Student: The target is a DUF1854 domain-containing protein from Thermoprotei, possibly just one domain of it, and the design is a 74-residue minibinder.

Target: MRGMHADNILRELKMLDPRHVRVLEARLDEVDVEIEGRVYCGVRPRRPFPYSYPEIVIFYRDEEELGMLRDYRKLDPRSRELLERVLRIIYFMPRVKKILGVRSAKGKYEWRVVTDKGPVTFYTWSRCIRLLRDGRLLIRDADGRVYMVEDPEKLDSKSRLYLSMMM

Starting design: MKISLSTLLYVFALLFGFSPSSSSFSRLFQSKEALDRIYGKFKEIMEENRGNLPPEAREAFREVERLYREVRRR

Structure prediction before any mutation:
């Protein structure tokens, strides 16, 4: 069968034994994970069916599938806690689709934003944007909630202007 | 993040109530004939259960269809 080495389409499924998986660190949407004694850094967990099977997690590094946990809840308690922290960020963090306005109000900046979870108004201090290594942006509001801009270059020009003003 | 066709089909097998082993299931994708059989079966199940599937299943199965067509084109 041609193409199996050069393409992830037919990549062999690797089912991970939770007794041999340890989550060592959590940083935003990434973990450092030990799998069968080998440490992988900058690993991104994903749920293939987040509503039907939230317990199934696939680990990715550099777009490469490292393996799948059938049920991450069987990890040791520390590993489970760290992984759940990252999964919460990934699956409950609103994604910005459009910025309708940013203005000074009540000693802060008021943002009016359309997200994948609906329209939202939130308040930030200055220096509220963090640029991630892969080009994504995080906006942290005054209450500690975080919003993701997955691809700033694909936002409309008005939205991009608001982002540049706040950077 | 590119999910492989084999991983997607494994999760669909779970959704459909099968109990695949990972090693046994992985071997089924080493021939186009085996892939065609599994894909055809799952497509039939998707059509027969259109109104009773989780909301995410239809979107995920469109990705299965896209990846399957890419494999068959080769």
């Amino acid at each position: 069968m041609r193409g199996m080495h050069a393409d992830n389409i037919l990549r062999e499924l690797k089912m991970l034994d939770p007794r041999h998986v340890r989550v060592l660190e959590a940083r935003l949407d990434e973990v450092d994970v030990e799998i069968e004694g080998r440490v992988y850094c900058g690993v991104r967990p994903r749920r293939p069916f987040p509503y039907s099977y939230p317990e199934i997690v696939i680990f990715y590094r550099d777009e490469e599938e490292l393996g799948m946990l059938r049920d991450y809840r069987k990890l040791d308690p520390r590993s489970r806690e760290l992984l759940e922290r990252v999964l919460r960020i990934i699956y409950f963090m609103p994604r910005v689709k459009k910025i309708l306005g940013v203005r000074s109000a009540k000693g802060k900046y008021e943002w009016r934003v359309v997200t994948d979870k609906g329209p939202v108004t939130f308040y930030t201090w200055s220096r509220c944007i963090r640029l991630l290594r892969d080009g994504r942006l995080l906006i942290r509001d005054a209450d500690g909630r975080v919003y993701m801009v997955e691809d700033p270059e694909k936002l409309d020009s008005k939205s991009r202007l608001y982002l540049s003003m706040m950077m | 993040m590119k999910i492989s066709l084999s991983t997607l089909l494994y999760v669909f097998a779970l959704l459909f109530g099968f109990s695949p082993s990972s090693s046994s299931f992985s071997r089924l994708f080493q021939s186009k004939e085996a892939l065609d059989r599994i894909y055809g079966k799952f497509k039939e199940i998707m059509e027969e259960n259109r109104g009773n599937l989780p909301p995410e299943a239809r979107e995920a199965f469109r990705e299965v269809e896209r990846l399957y067509r890419e494999v068959r084109r080769r």

What is the site like?

Tutor: It combines a helix and loop around target I9 to M15, a largely aromatic loop from P48 to Y53, and a strand region including E65 and M68. The binder lays its N-terminus and first helix across these, with its second and fourth helices alongside. Every structure and binding outcome here is computed rather than measured.

Student: The starting design is the current lead. What happens with L14I, S26E and A60F?

Tutor: Computed binding drops sharply. In the lead, L14 lies against target Y53 and R70, S26 hydrogen-bonds to the backbone of target L13, and A60 meets target F49. The mutant has no reliable placement, so its contacts are unknown and no single substitution can be blamed.

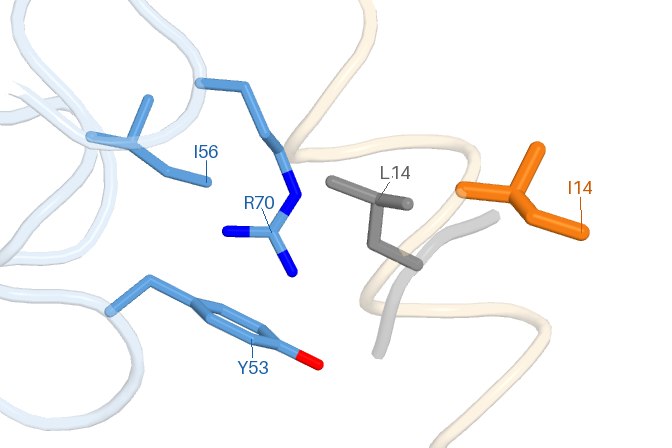
L14I overlaid on the lead's pose near target Y53, I56 and R70, with the old side chain gray, the new one orange and target residues blue. Here and below, any dashes link polar atoms that lie close in one sampled model; only those that persist from model to model count as bonds in the text.

Student: What about V11L with S22P?

Tutor: The modelled interaction gets much weaker. V11, in the first helix, rests on target P48, F49 and M68, while S22, in the second, touches target L13 and M15. Leucine adds bulk and proline restricts the backbone, but with no dependable complex, either explanation is a guess.

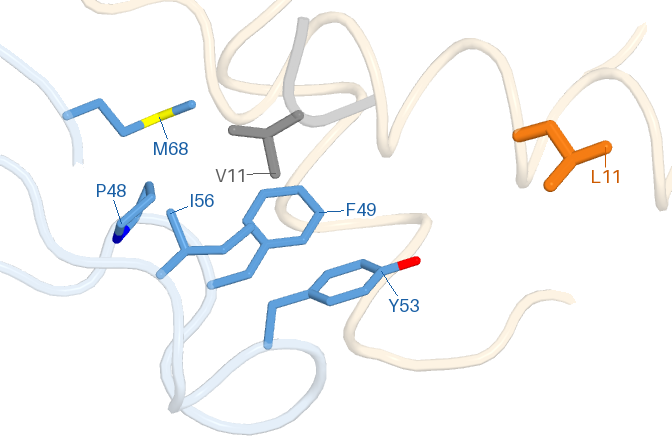
V11L overlaid on the lead's pose among target P48, F49, Y53, I56 and M68.

Student: And L14I with A60F, leaving S26 alone?

Tutor: Computed binding again falls steeply, so S26E is not needed for such a loss. Isoleucine branches closer to the backbone beside target Y53, and phenylalanine puts a large ring where alanine meets target F49. The uncertain placement cannot separate their effects.

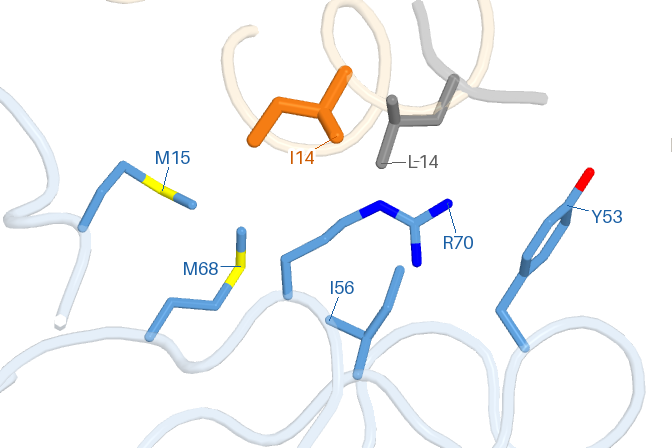
L14I with target M15, Y53, I56, M68 and R70.

Student: How does K2E, E70L and R74Q fare?

Tutor: The modelled interaction weakens greatly, leaving no trustworthy arrangement. In the lead, K2 touches target N8, E70 touches target I9, and R74 forms a salt bridge with target D7. The mutant reverses one charge and removes two, so altered electrostatics may contribute.

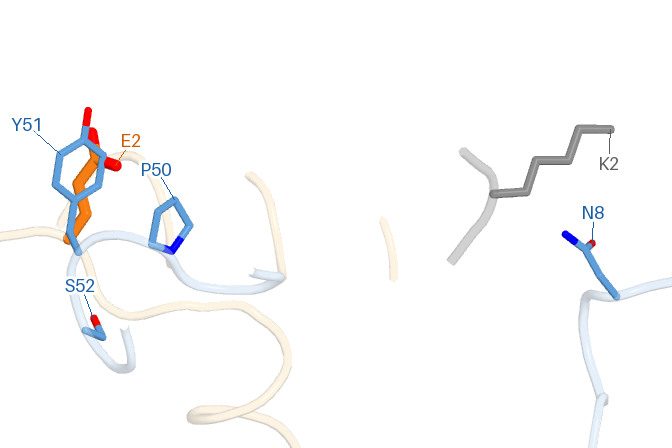
K2E overlaid on the lead's pose, with target N8, P50, Y51 and S52.

Student: Suppose we pair S26E with E70A.

Tutor: Computed binding goes far down. Glutamate lengthens the side chain that bonds to the target's L13 backbone, and alanine shortens the one reaching target I9. No convincing complex emerges, and the old contacts alone don't explain the loss.

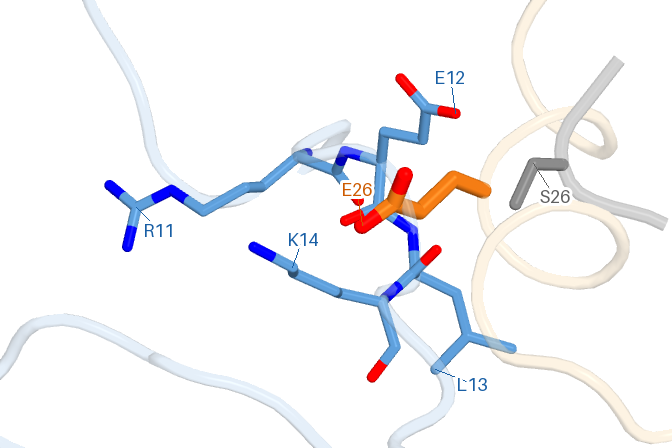
S26E overlaid on the lead's pose beside target R11, E12, L13 and K14.

Student: What do V11L, L14I and S26E do together?

Tutor: The modelled interaction gets stronger, and this mutant becomes the current lead. L11 keeps valine's partners and also reaches target I56, plausibly filling that hydrophobic patch better. I14 preserves the contacts with target Y53 and R70. E26 retains the hydrogen bond to target L13 and now also leans against it. Elsewhere, K2 gains a backbone bond to target E63, and T7 trades target I58 for M68. Each substitution has appeared in a weaker-ranked mutant, so the credit goes to the combination.

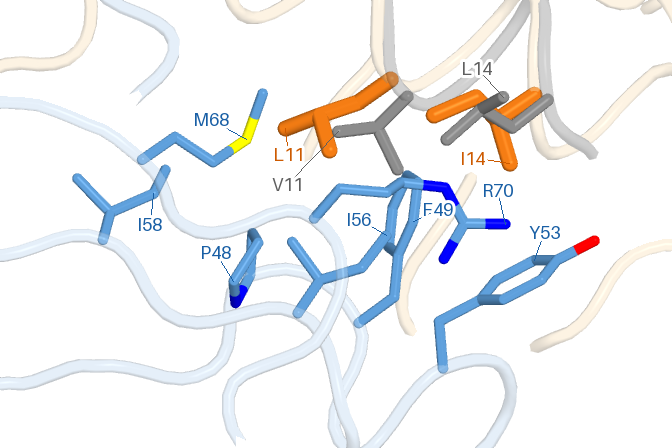
V11L and L14I among target P48, F49, Y53, I56, I58, M68 and R70.

Student: From that lead, what about M1Q, T7R and L35F?

Tutor: Computed binding is much lower, with no settled placement. The lead's M1 lies along target R44, R46 and Y60, T7 hydrogen-bonds to target E65, and L35 only grazes target L10. Arginine might seem a natural partner for glutamate, but it may be too long for threonine's space.

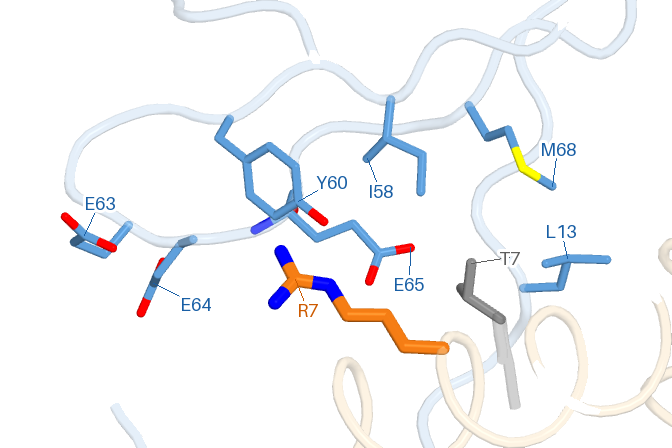
T7R overlaid on the lead's pose near target L13, I58, Y60, E63, E64, E65 and M68.

Student: And E44K with A60F?

Tutor: Here the modelled interaction is far weaker. Binder position 44 has no lasting target contact with either side chain. F60 reaches target P48 and F49, where alanine only brushes F49, but T7 loses target M68 and F12 loses target F49. These shifts don't clearly account for so large a drop.

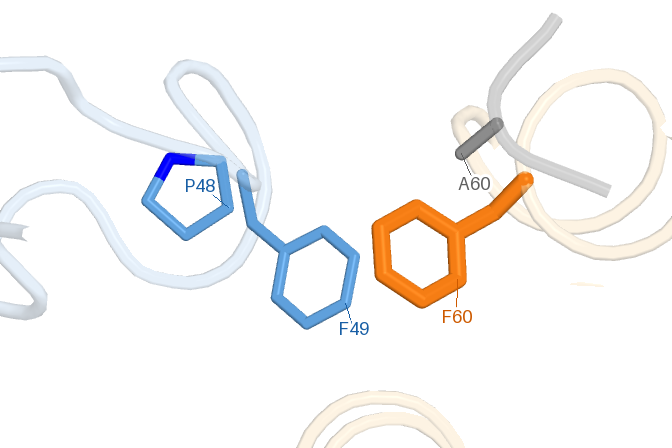
A60F beside target P48 and F49.

Student: What comes of L5A and L11F?

Tutor: A large fall in computed binding. L5 bonds to target I9 through its backbone, which alanine could also do. L11 sits among target P48, F49, I56 and M68, where a rigid ring may fit poorly, though the mutant's position is too uncertain to confirm that.

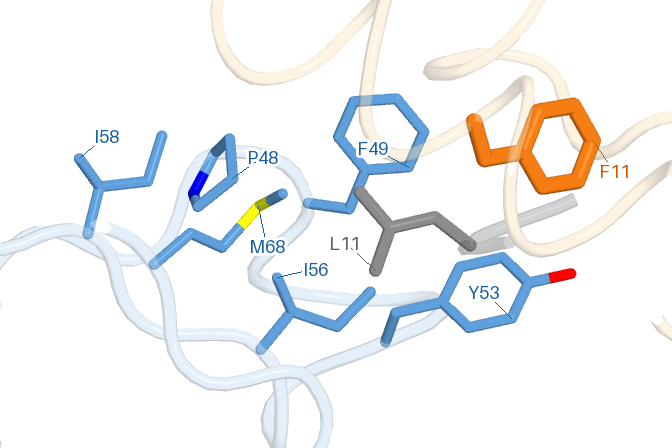
L11F among target P48, F49, Y53, I56, I58 and M68.

Student: How about Y10F, E56K and R66S?

Tutor: The modelled interaction gets far weaker and has no reliable geometry. Y10 lies on target L13, M15 and M68, while R66 has no steady partner. E56, in the fourth helix, hydrogen-bonds to the backbone of target Y51 and S52 and to S52's side chain. Lysine cannot accept hydrogen bonds as glutamate does, making it a plausible culprit.

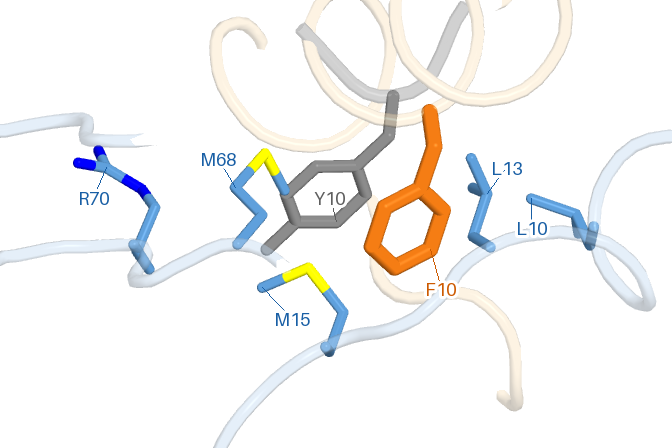
Y10F with target L10, L13, M15, M68 and R70.

Student: And K2M, Y10F and E56D?

Tutor: Computed binding goes down heavily, again without a credible complex. K2's bond to target E63 uses only backbone. Aspartate keeps E56's charge but may fall short of target Y51 and S52. Both mutants at position 56 also remove Y10's hydroxyl, however, so the causes stay entangled.

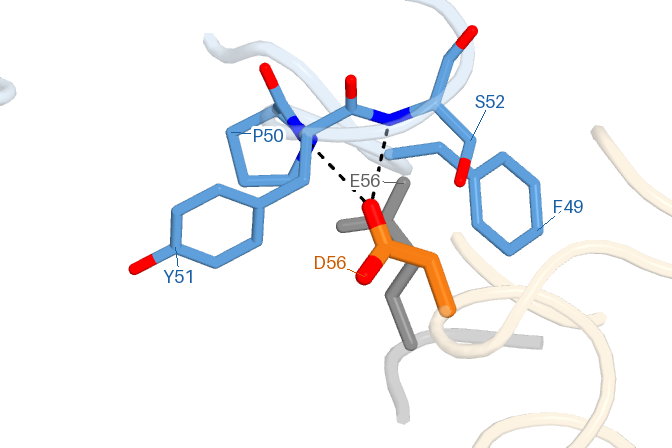
E56D beside target F49, P50, Y51 and S52.

Student: What happens with S22N, E26D and L35D?

Tutor: The modelled interaction weakens drastically, and the new contacts cannot be read. In the lead, S22 touches target M15 and E26 bonds to target L13. Aspartate shortens that reach, while L35D puts a charge near hydrophobic target L10 and could unsettle the binder's third helix.

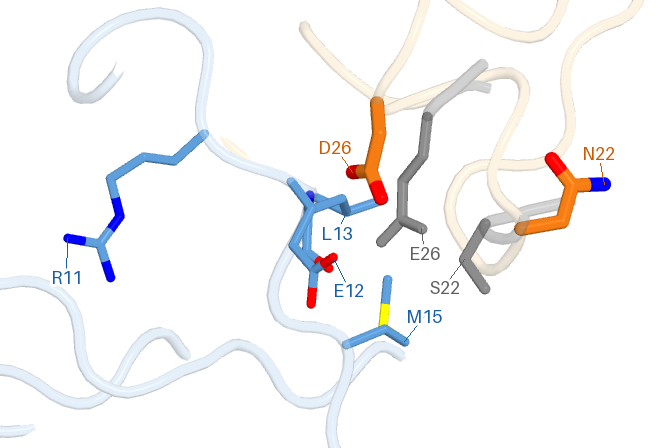
E26D and S22N overlaid on the lead's pose near target R11, E12, L13 and M15.

Student: Now take L8A, S22P and A60F.

Tutor: Computed binding goes up, making this the current lead. Binder position 8 has no steady target contact before or after. P22 meets target L13 where serine meets M15, and F60 rests against target F49, offering a much broader nonpolar surface than alanine. I3 gains target Y60 and E65, while T7 loses target M68 and F12 loses target F49. Since S22P and A60F also occur in mutants that fare badly, their value seems to depend on the surrounding sequence.

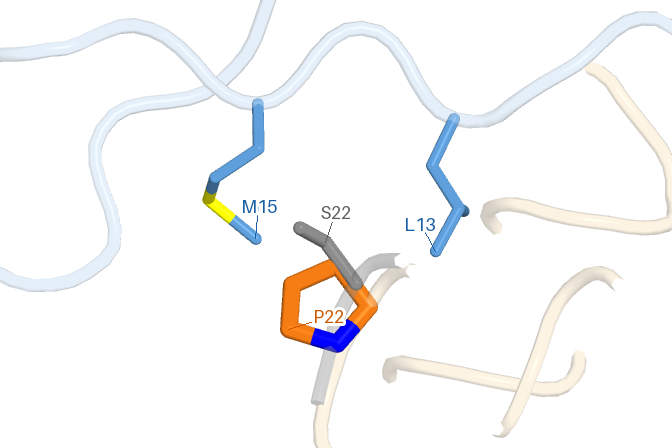
S22P beside target L13 and M15.

Student: On this lead, what do K2H, E56T and E70K do?

Tutor: They make the modelled interaction much weaker, with no dependable placement. K2 has backbone bonds to target E63 and E65, and E70 touches target I9. E56 nestles along target F49 to S52, and threonine probably cannot reproduce its hydrogen bonds. That fits the lysine and aspartate results, though none isolates position 56.

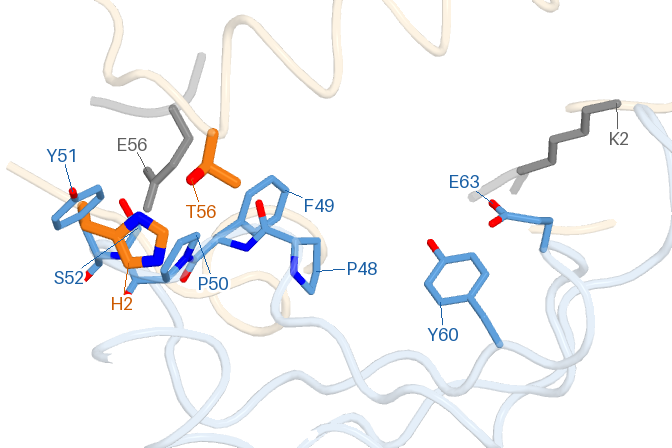
E56T and K2H overlaid on the lead's pose, with target P48, F49, P50, Y51, S52, Y60 and E63.

Student: What about T7Y, Y10L and L15V?

Tutor: Down goes computed binding, by a wide margin, and the arrangement is unresolved. All three sit on the first helix's binding face. Tyrosine may crowd T7's spot at target E65, leucine removes the ring over target L13, M15 and M68, and valine may not reach target F49 and Y53.

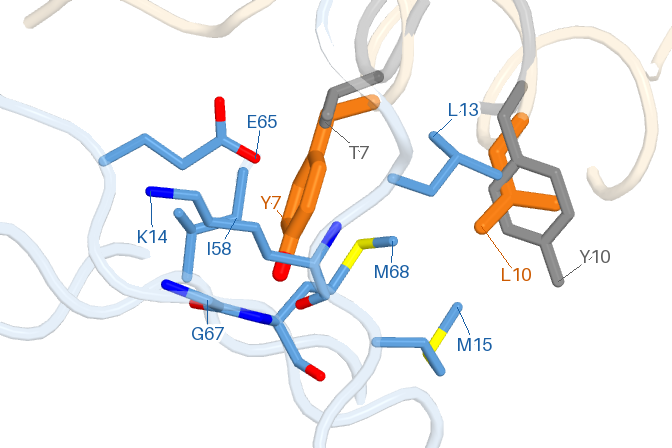
T7Y and Y10L overlaid on the lead's pose near target L13, K14, M15, I58, E65, G67 and M68.

Student: And G17A with P54M?

Tutor: The modelled interaction becomes far weaker, with no clear docking position. These loop residues only skim target Y53 and S52, respectively, so contacts explain little. Glycine and proline often shape turns, and replacing them may disturb how the helices are presented.

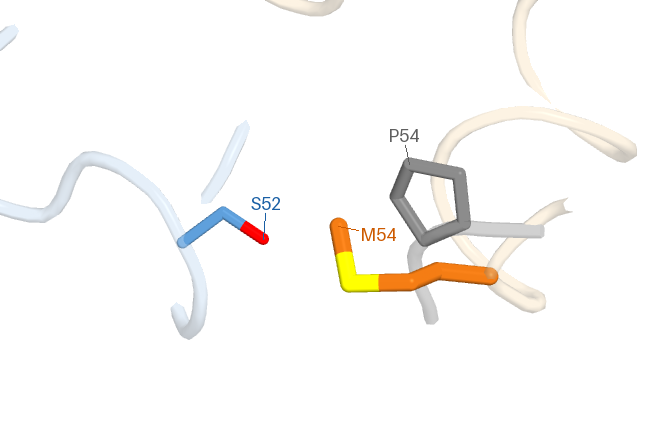
P54M beside target S52.

Student: How do S6K, L11A and I14P fare?

Tutor: Computed binding plunges, and no placement is trustworthy. S6 hydrogen-bonds to the backbone of target R11, whose charge could repel lysine. Alanine gives up most of L11's hydrophobic bulk, and proline could distort the first helix where I14 meets target Y53 and R70.

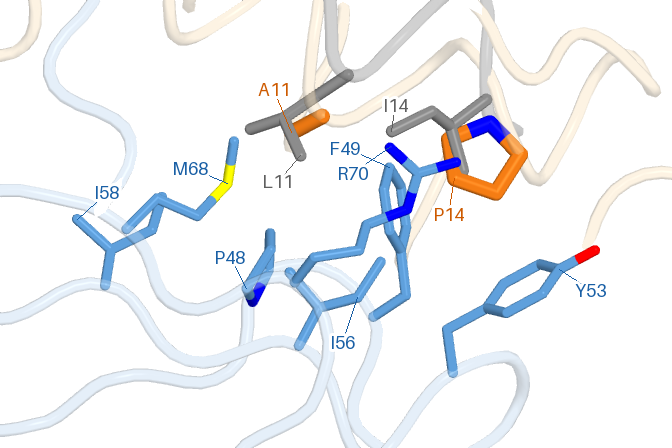
L11A and I14P among target P48, F49, Y53, I56, I58, M68 and R70.

Student: What about S6L with E70A?

Tutor: The modelled interaction strengthens, and this mutant takes over as the current lead. L6 exchanges serine's hydrogen bond for contacts with target L10, E12 and L13. A70 no longer holds target I9, and L5 loses its backbone bond to that residue. Burying leucine against two target leucines plausibly outweighs those losses, although S6L is never tested alone.

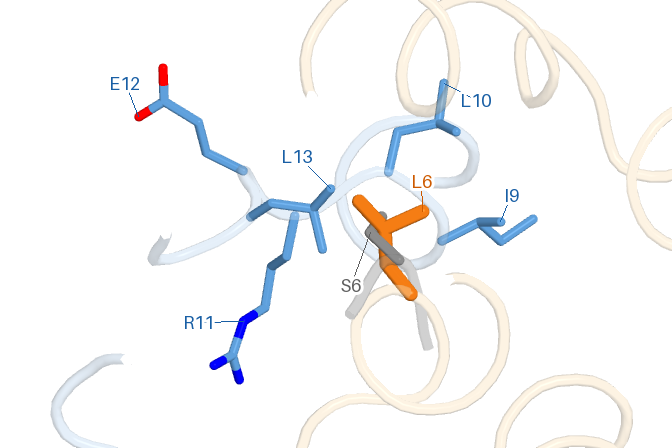
S6L with target I9, L10, R11, E12 and L13.

Student: Which design is best overall?

Tutor: That one, carrying S6L, L8A, V11L, L14I, S22P, S26E, A60F and E70A. Its interface is confidently predicted, and its computed binding is far above the starting design's.

Best design: MKISLLTALYLFAILFGFSPSPSSFERLFQSKEALDRIYGKFKEIMEENRGNLPPEAREFFREVERLYRAVRRR

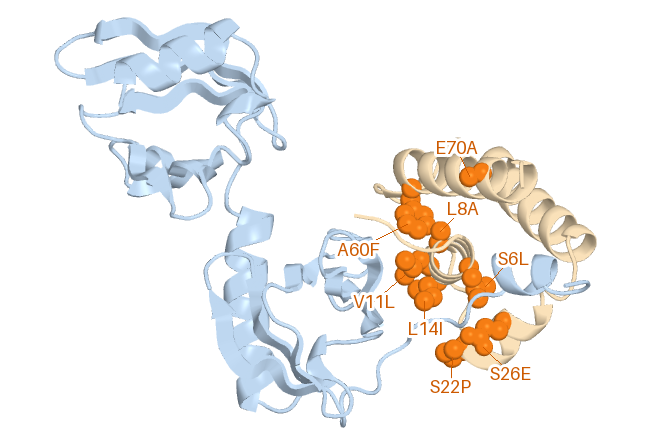
The whole final complex, with the target pale blue, the binder pale orange and side chains that differ from the start as orange spheres.

Student: So what does this target want from a binder?

Tutor: The predictions favor a largely hydrophobic first helix: L6 against target L10 and L13, Y10 over target L13, M15 and M68, L11 reaching target F49 and I56, and I14 and L15 against target Y53. Binder P22 and F60 extend that surface onto target M15 and F49.

Around it, they favor well-placed hydrogen bonds: the N-terminal backbone with target E63 and E65, a small polar T7 with target E65, and a full-length glutamate at 56 with target Y51 and S52. Binder E26 bonds to the target's L13 backbone, though it lies near the like-charged target E12.

The predictions argue against large side chains at binder position 7, alanine or phenylalanine at 11, proline within the first helix, and replacing Y10, E56 or the G17 and P54 pair. These cautions all come from combined substitutions, and several substitutions in the best design also appear in poor mutants, so judge each in its context.